# Mutating a nanobody against Salinarimonas ribonuclease VapC

The starting design was a 126-residue nanobody (VHH) that sat against ribonuclease VapC from Salinarimonas using its CDR2 and CDR3 loops.

Target sequence: METDGDLLDGTTAYLDANILIAFVERRHERLLGIVARARAGRISLVTSELTLAEVIVGPMRDGASELLSQYRELFSQPDLLDVAPVTRAVLERSGEIRAGDGVKLADAIHLATAEIAGCKVFLSSDRRIRPRAPMIRIGIEAVVDGR

Starting nanobody: QVQLQESGGGLVQAGGSLTLSCAVSGLISSINLVGWFRQAPGKEREFVAAIRWNYEYPYYTDSVKGRFTISRDNAKNTVFLQMNSLKPEDTAVYYCAAATRRSGNRISKADGYDYWGQGTQVTVSS

Co-folded model of the target and the binder:
């Protein structure tokens, strides 16, 4: 049957740290499907170098070397995952977002990165994240519900 | 609806340098990547370098890392490939290519690029 994944084909989707953790560590089936479509060139996936810093803290603290290697490998596949730099333009835009919306610095950097990279979708489970139009937030639970 | 025009090719001795240019025109707002591919006689077209249009992040194939630099001139919508320490193995026709966001993140694959220039010859003599 049709899924929200069909509505994502041909778009550019930004993934935050929690989404990547769900993919790598919990192997969430919907995220496995989204990543498979990205490998096939049907979806452009974008994240930030900041996201790398966020996802490796746990594995480094715990000495989980295999998990750390999995993140390093994922972030080294630019044909699959576009890992955007944290530029001055990103940081200045994140400041504007924070001044207007009061979000945490990390969230503002993710939002600014998604804007500058030209993402149409911000994939996040955090309903408090409010991207500026025309970008929309889609939660993985909403994809499951077929709304 | 995107046009690409290469220039700057030529003959150069091994160890020399050359700068290729790619002028980009048309529907610029649709572009995600601009890259360079090359094709030597009898070989398949291969990836050389690309730059993310919006934030100007470069990617390189291993054999050119440290020798080639890709950059963008924002004011002129021009992408440059600065080629240093050239080797006879770099001899090829160099093509500029552009990809839209509808092509996913296929940086190193020719079939991920929607628009192509006509190519410029680079010949590196030993």
């Amino acid at each position: 049957m049709e899924t929200d994944g069909d509505l994502l084909d041909g778009t550019t989707a930004y993934l935050d740290a929690n989404i990547l953790i769900a993919f790598v560590e919990r192997r969430h089936e919907r995220l496995l499907g989204i990543v498979a479509r990205a490998r096939a060139g049907r979806i452009s996936l974008v994240t930030s170098e900041l996201t790398l810093a966020e996802v490796i803290v746990g594995p480094m603290r715990d000495g989980a070397s295999e998990l750390l290697s999995q993140y390093r490998e994922l972030f080294s596949q630019p044909d699959l995952l576009d890992v955007a730099p944290v530029t001055r333009a990103v940081l200045e835009r994140s400041g504007e977002i924070r001044a207007g919306d009061g979000v945490k610095l990390a969230d503002a950097i993710h939002l600014a990165t998604a804007e500058i990279a030209g993402c149409k979708v911000f994939l996040s489970s955090d309903r408090r994240i409010r991207p500026r139009a025309p970008m929309i937030r889609i939660g993985i639970e909403a994809v499951v519900d077929g709304r | 609806q995107v046009q690409l025009q290469e220039s700057g090719g030529g003959l150069v001795q091994a160890g020399g340098s050359l700068t290729l240019s790619c002028a980009v025109s048309g529907l610029i707002s649709s572009i995600n990547l601009v890259g360079w591919f090359r094709q030597a006689p009898g070989k398949e077209r291969e990836f050389v370098a690309a730059i993310r249009w919006n934030y100007e992040y470069p990617y390189y194939t291993d054999s050119v890392k440290g020798r080639f630099t890709i950059s963008r001139d924002n004011a002129k919508n021009t992408v440059f490939l600065q080629m240093n320490s050239l080797k006879p193995e770099d001899t090829a026709v160099y093509y500029c290519a552009a990809a839209t966001r509808r092509s996913g993140n296929r940086i190193s694959k020719a079939d991920g690029y929607d628009y192509w220039g006509q190519g410029t010859q680079v010949t590196v003599s030993s």

Numbering runs sequentially along each chain and follows no antibody scheme. All structures and binding changes here were predicted by computation, and none was observed experimentally.

In CDR2, binder R52 formed a salt bridge with target D82, and binder N54 hydrogen-bonded to the backbone of target I116. Binder Y55 hydrogen-bonded to D82 while resting on target A84, P85 and A117, and binder Y59 lay against target P78.

In CDR3, binder N105 touched target S44 and D79 and hydrogen-bonded to the target backbone at L45 and L80. Binder R106 leaned on target G41, while binder I107 and S108 hydrogen-bonded to D79.

## Trial 1: R to K at position 52

Our calculations indicated that R to K at position 52 strongly disfavored complex formation compared with the starting design. The arginine had lain against target D82 and paired with its charge, whereas the lysine variant could not be placed reliably. Since lysine is also positive, the likely inference is that arginine's reach and flat, hydrogen-bonding guanidinium group mattered too. The starting design remained the current lead.

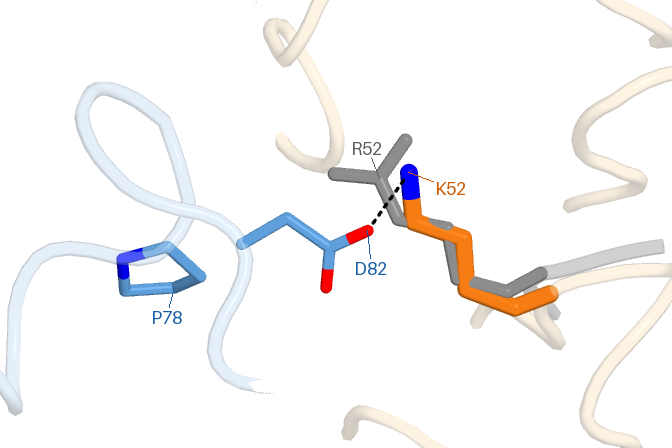
R to K at binder position 52, with the old side chain in gray, the new one in orange, and target P78 and D82 in blue. Throughout, dashed lines are the polar contacts of just the one model drawn; the text goes by what most predictions agree on, which may be fewer bonds.

## Trial 2: R to G at position 102

When R to G at position 102 was introduced, the predicted verdict for binding was improvement. This CDR3 arginine had only grazed target G10. The glycine's backbone hydrogen-bonded to S44 on a target strand, and binder G104 gained a main-chain hydrogen bond with the backbone of target G41. Shedding a bulky, little-used side chain probably let the loop settle closer. This variant became the current lead.

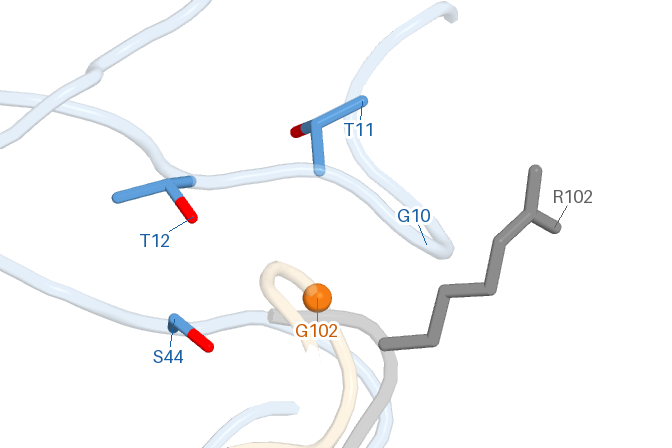
R to G at binder position 102, shown with target G10, T11, T12 and S44.

## Trial 3: Y to S at position 57, I to L at position 107

Against the target, the variant with Y to S at position 57 and I to L at position 107 was predicted to perform far better than the current lead. In CDR2, Y57 had rested on target P85, which the serine hardly reached. In CDR3, leucine did what isoleucine had done, contacting target P78 and hydrogen-bonding through its backbone to target D79.

Nearby, binder R106 gained contact with target A40 and G41, and the backbone of binder S108 regained its original bond to D79, while binder N105 lost contact with D79. CDR3 may have seated itself better, but the contacts did not fully explain so large a gain, and neither mutation was tested alone. Both were carried forward.

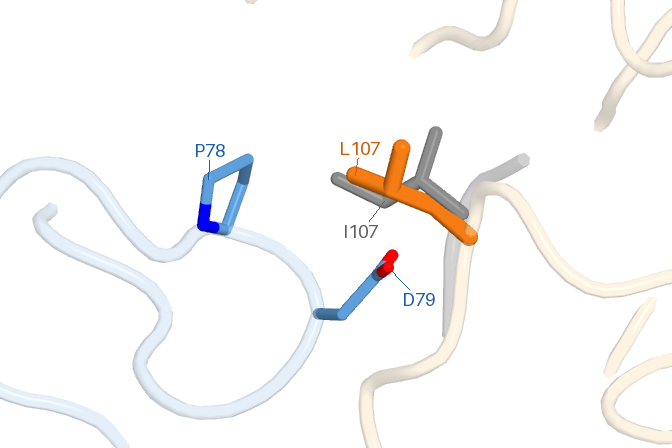
I to L at binder position 107, shown with target P78 and D79.

## Trial 4: Y to G at position 55, G to S at position 102

Here's what Y to G at position 55 and G to S at position 102 did to this binder: they sharply lowered its predicted affinity. Y55 had covered target D82, A84, P85 and A117 and hydrogen-bonded to D82, while the G102 backbone had bonded to target S44. No dependable arrangement emerged for the variant. Stripping the ring from a largely nonpolar patch was a plausible cause, though serine might also have disturbed CDR3. Neither mutation was kept.

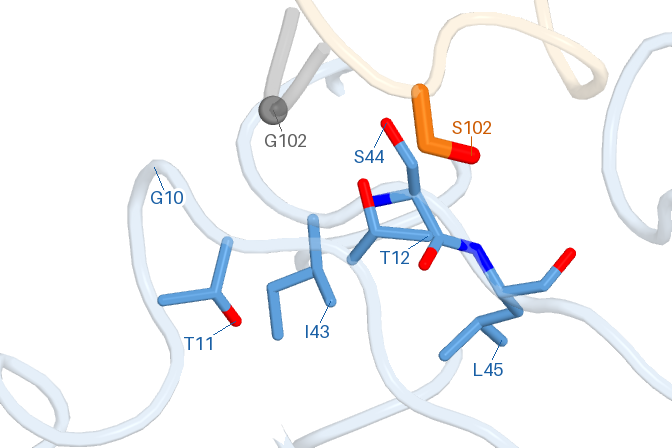
G to S at binder position 102, laid onto the earlier design's pose, with target G10 to T12 and I43 to L45.

## Trial 5: R to H at position 52

Our calculations indicated that R to H at position 52 disfavored complex formation. In the current lead, arginine combined its salt bridge to target D82 with a hydrogen bond to the backbone of target P78. Histidine still touched D82 and hydrogen-bonded to it, and the backbone of binder S103 gained a bond to target S44. However, the shorter, mostly neutral side chain supplied neither the salt bridge nor the P78 bond, which probably explained the decline. Arginine stayed.

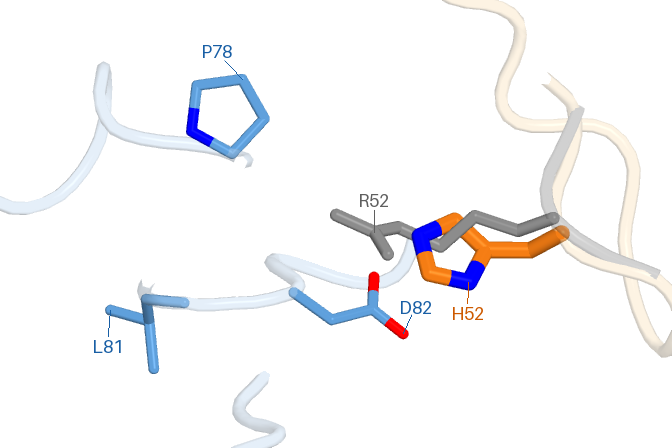
R to H at binder position 52, shown with target P78, L81 and D82.

## Trial 6: G to R at position 102, S to R at position 103

With G to R at position 102 and S to R at position 103, the computed verdict for binding was impairment. Position 102 lost its backbone bond to target S44 and merely brushed target G10 and G41. Position 103 made only glancing contact before and after. The backbone of binder R101 picked up a bond to S44, but binder R106 came off target A40. The arginines apparently added bulk without finding partners, and the current lead stood.

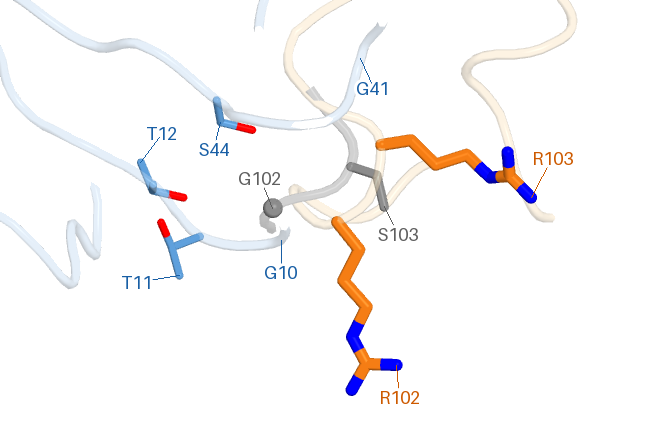
G to R at binder position 102 and S to R at 103, with target G10, T11, T12, G41 and S44.

## Trial 7: S to I at position 108

In the predictions, the variant with S to I at position 108 performed far worse than the current lead. Serine had hydrogen-bonded to target D79 through its backbone and hydroxyl, whereas isoleucine simply pressed against it. Binder N105 regained contact with D79, but binder Y55 and R106 lost their packing against target D82 and A40, respectively. A branched hydrocarbon probably shielded the D79 carboxylate from water while offering no hydrogen bond in return. The mutation was dropped.

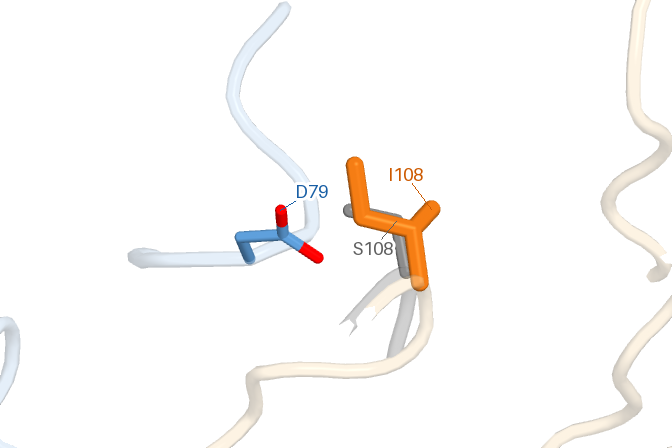
S to I at binder position 108, shown with target D79.

## Trial 8: N to K at position 105

Here's what N to K at position 105 did: it greatly lowered the modelled affinity. Asparagine had nestled against target S44 and hydrogen-bonded to the target backbone at L45 and L80. Lysine only skimmed target G41 and S44, and binder R106 lost contact with target A40. A short amide can both donate and accept hydrogen bonds, which likely suited this exposed backbone better than a long, donor-only amine. Asparagine was retained.

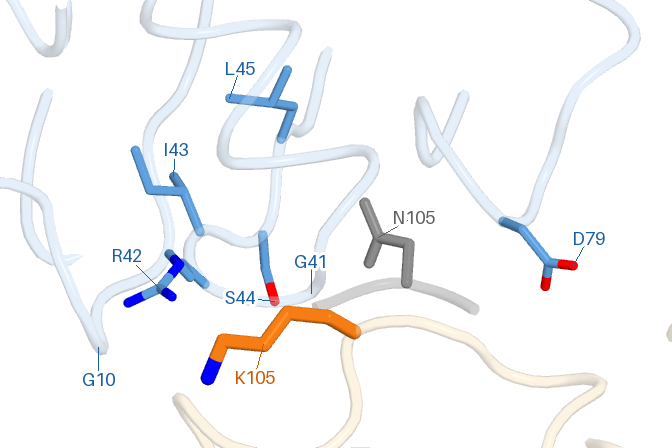
N to K at binder position 105, shown with target G10, G41 to L45, and D79.

## Trial 9: N to R at position 105

Our calculations indicated that N to R at position 105 strongly disfavored the complex. The bonds to target L45 and L80 gave way to a backbone-to-backbone bond with target G41. Binder R106 gained contact with target D79, while binder G104 lost its bond to target S44. Like lysine, arginine seemed too long for the asparagine's niche, and the loop apparently shifted. The current lead was unchanged.

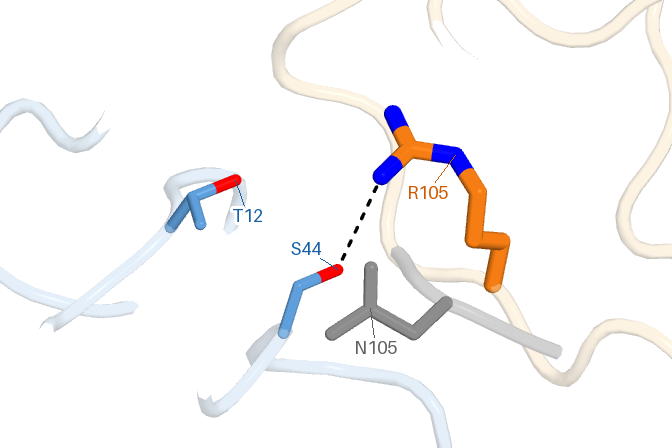
N to R at binder position 105, with the old binder laid onto the new pose and target T12 and S44 drawn.

## Trial 10: G to P at position 102, G to E at position 104

Once G to P at position 102 and G to E at position 104 were introduced, the predicted verdict was severe impairment. Both glycines had hydrogen-bonded through their backbones to target S44, and G104 also to the backbone of target G41. The variant had no trustworthy placement. Proline lacks a backbone NH, and neither replacement bends as freely as glycine, so either could have spoiled the loop's shape. Both glycines stayed.

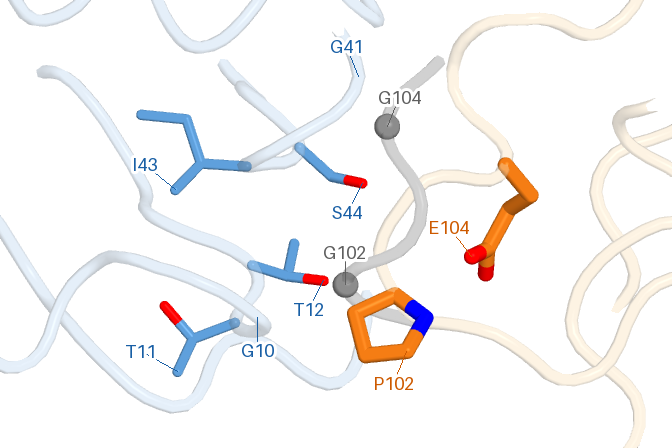
G to P at binder position 102 and G to E at 104, with target G10 to T12, G41, I43 and S44.

## Trial 11: N to R at position 105, K to P at position 109

The variant with N to R at position 105 and K to P at position 109 was predicted to fare far worse than the current lead. N105 had gripped the target backbone at L45 and L80, while K109 had scarcely met target D79. The new complex was too uncertain for its contacts to be read. Arginine at 105 had already been very costly alone, so the proline's share remained unknown. Both were discarded.

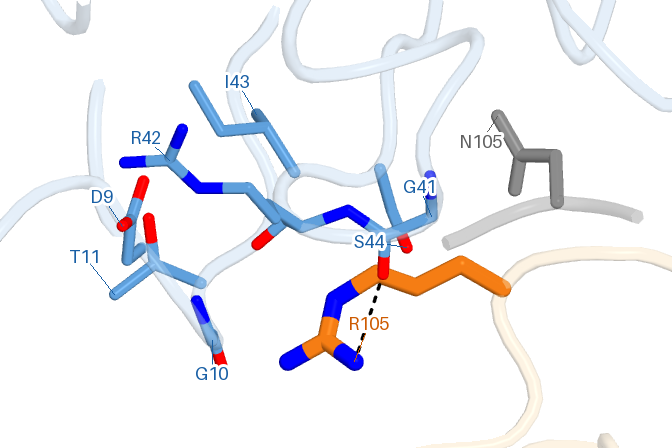
N to R at binder position 105, shown with target D9 to T11 and G41 to S44.

## Trial 12: Y to F at position 55, S to H at position 108

Here's what Y to F at position 55 and S to H at position 108 did together: they raised predicted affinity. Without the hydroxyl, the ring at 55 gave up target D82, kept target A84, P85 and A117, and reached V90, T113 and I116 on the target's helices. Phenylalanine plausibly sat more comfortably in this mostly hydrophobic patch.

Histidine preserved the backbone and side-chain hydrogen bonding to target D79 and added packing against it. Binder N54 also gained contact with target I116 and A117, and binder N105 with D79. The credit could not be divided between the mutations, and both entered the current lead.

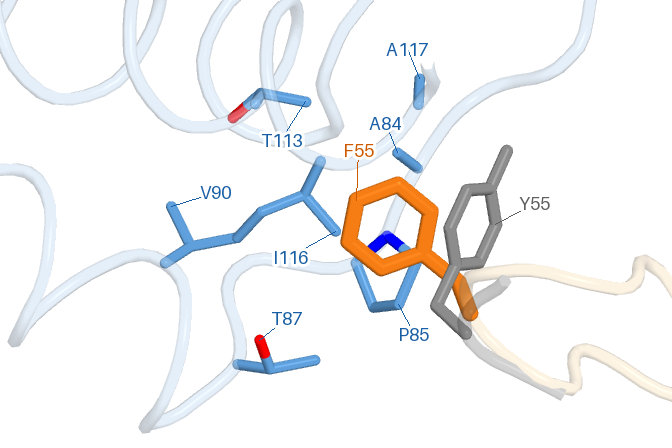
Y to F at binder position 55, shown with target A84, P85, T87, V90, T113, I116 and A117.

## Trial 13: N to Y at position 54, H to E at position 108

Our calculations indicated that N to Y at position 54 with H to E at position 108 heavily disfavored complex formation. N54 had hydrogen-bonded to the target backbone at I116 and A117, at the end of a helix. Tyrosine still touched A117 but bonded to target D82 instead. Glutamate kept the backbone bond and packing with target D79, yet put a negative charge beside that carboxylate. Lost backbone bonding and repulsion could each have contributed, and neither mutation was kept.

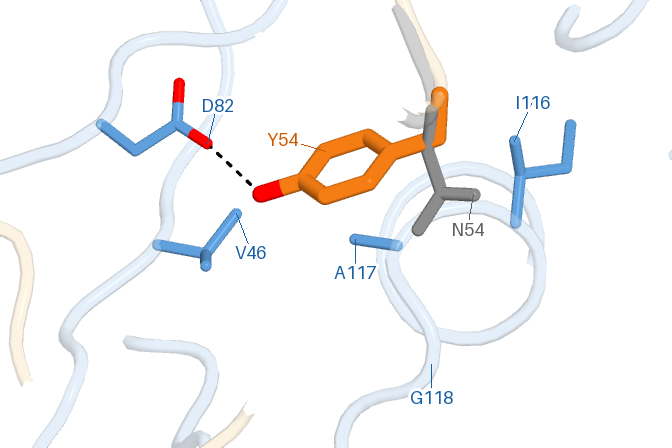
N to Y at binder position 54, shown with target V46, D82, I116, A117 and G118.

## Trial 14: R to D at position 52, R to S at position 106

With R to D at position 52 and R to S at position 106, the expected verdict for binding was major impairment. R52 had engaged target D82 and P78, and R106 had rested on target G41. The variant found no convincing binding position. Facing D82 with another acid was the likelier problem, given the earlier results at 52, although the serine was never tested alone. The current lead held.

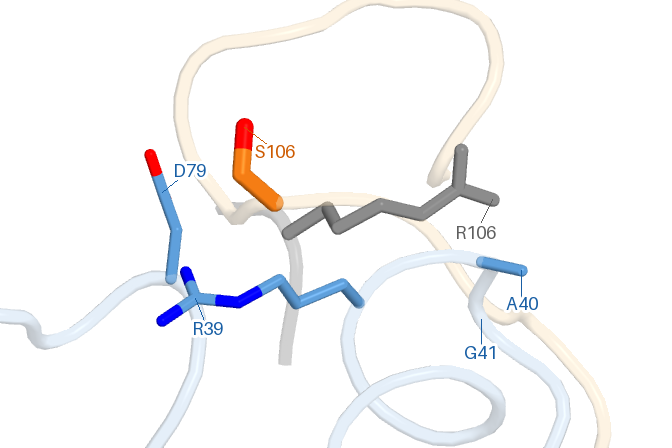
R to S at binder position 106, laid onto the earlier design's pose, with target R39, A40, G41 and D79.

## Trial 15: R to S at position 52, R to K at position 101

Against the target, the variant with R to S at position 52 and R to K at position 101 was computed to perform far worse than the current lead. Serine lost target D82 and P78 and made no consistent contact. R101 had lain against target G118, whereas lysine only brushed target G10, T12, S44 and A117. Binder N54 also lost its hold on A117, and binder F55 left target V90. This suggested a wider loosening of CDR2, to which either mutation could have contributed. Neither was carried forward.

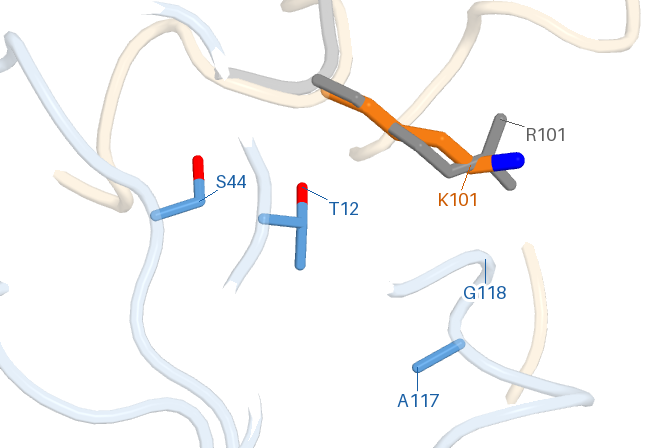
R to K at binder position 101, shown with target T12, S44, A117 and G118.

## The final design and what this target wants

The best design came from trial 12 and was predicted to bind far better than the start, with a confidently modelled interface. It carried Y to F at position 55, Y to S at 57, R to G at 102, I to L at 107 and S to H at 108.

Final nanobody: QVQLQESGGGLVQAGGSLTLSCAVSGLISSINLVGWFRQAPGKEREFVAAIRWNFESPYYTDSVKGRFTISRDNAKNTVFLQMNSLKPEDTAVYYCAAATRGSGNRLHKADGYDYWGQGTQVTVSS

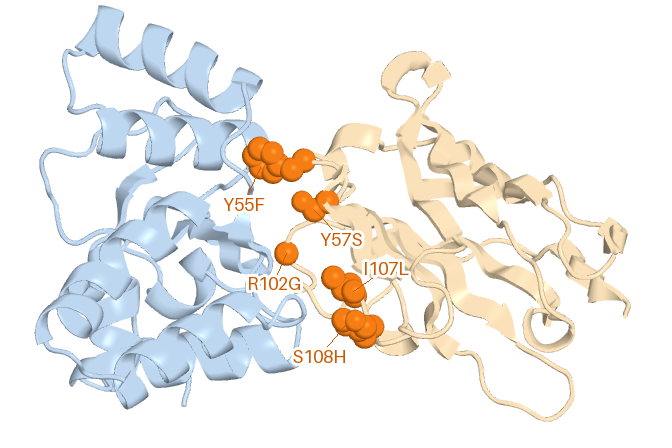
The whole final complex, with the target in pale blue, the binder in pale orange, and side chains that differ from the start as orange spheres.

In CDR2, the predictions favored arginine at 52 for target D82, over even lysine or histidine. Paired mutations also pointed to a small amide at 54 for the target backbone at I116 and A117, and a nonpolar ring at 55 for the patch around target P85, V90 and A117.

In CDR3, they favored glycines at 102 and probably 104 near target G41 and S44, asparagine at 105 for the target backbone at L45 and L80, and a hydrogen-bond donor such as serine or histidine at 108 for target D79. Leucine at 107, against target P78, was favored jointly with serine at 57.

The predictions argued against replacing binder R52, putting long basic side chains at 105, crowding or stiffening the glycine-rich stretch, and facing target D79 with an aliphatic or acidic side chain at 108.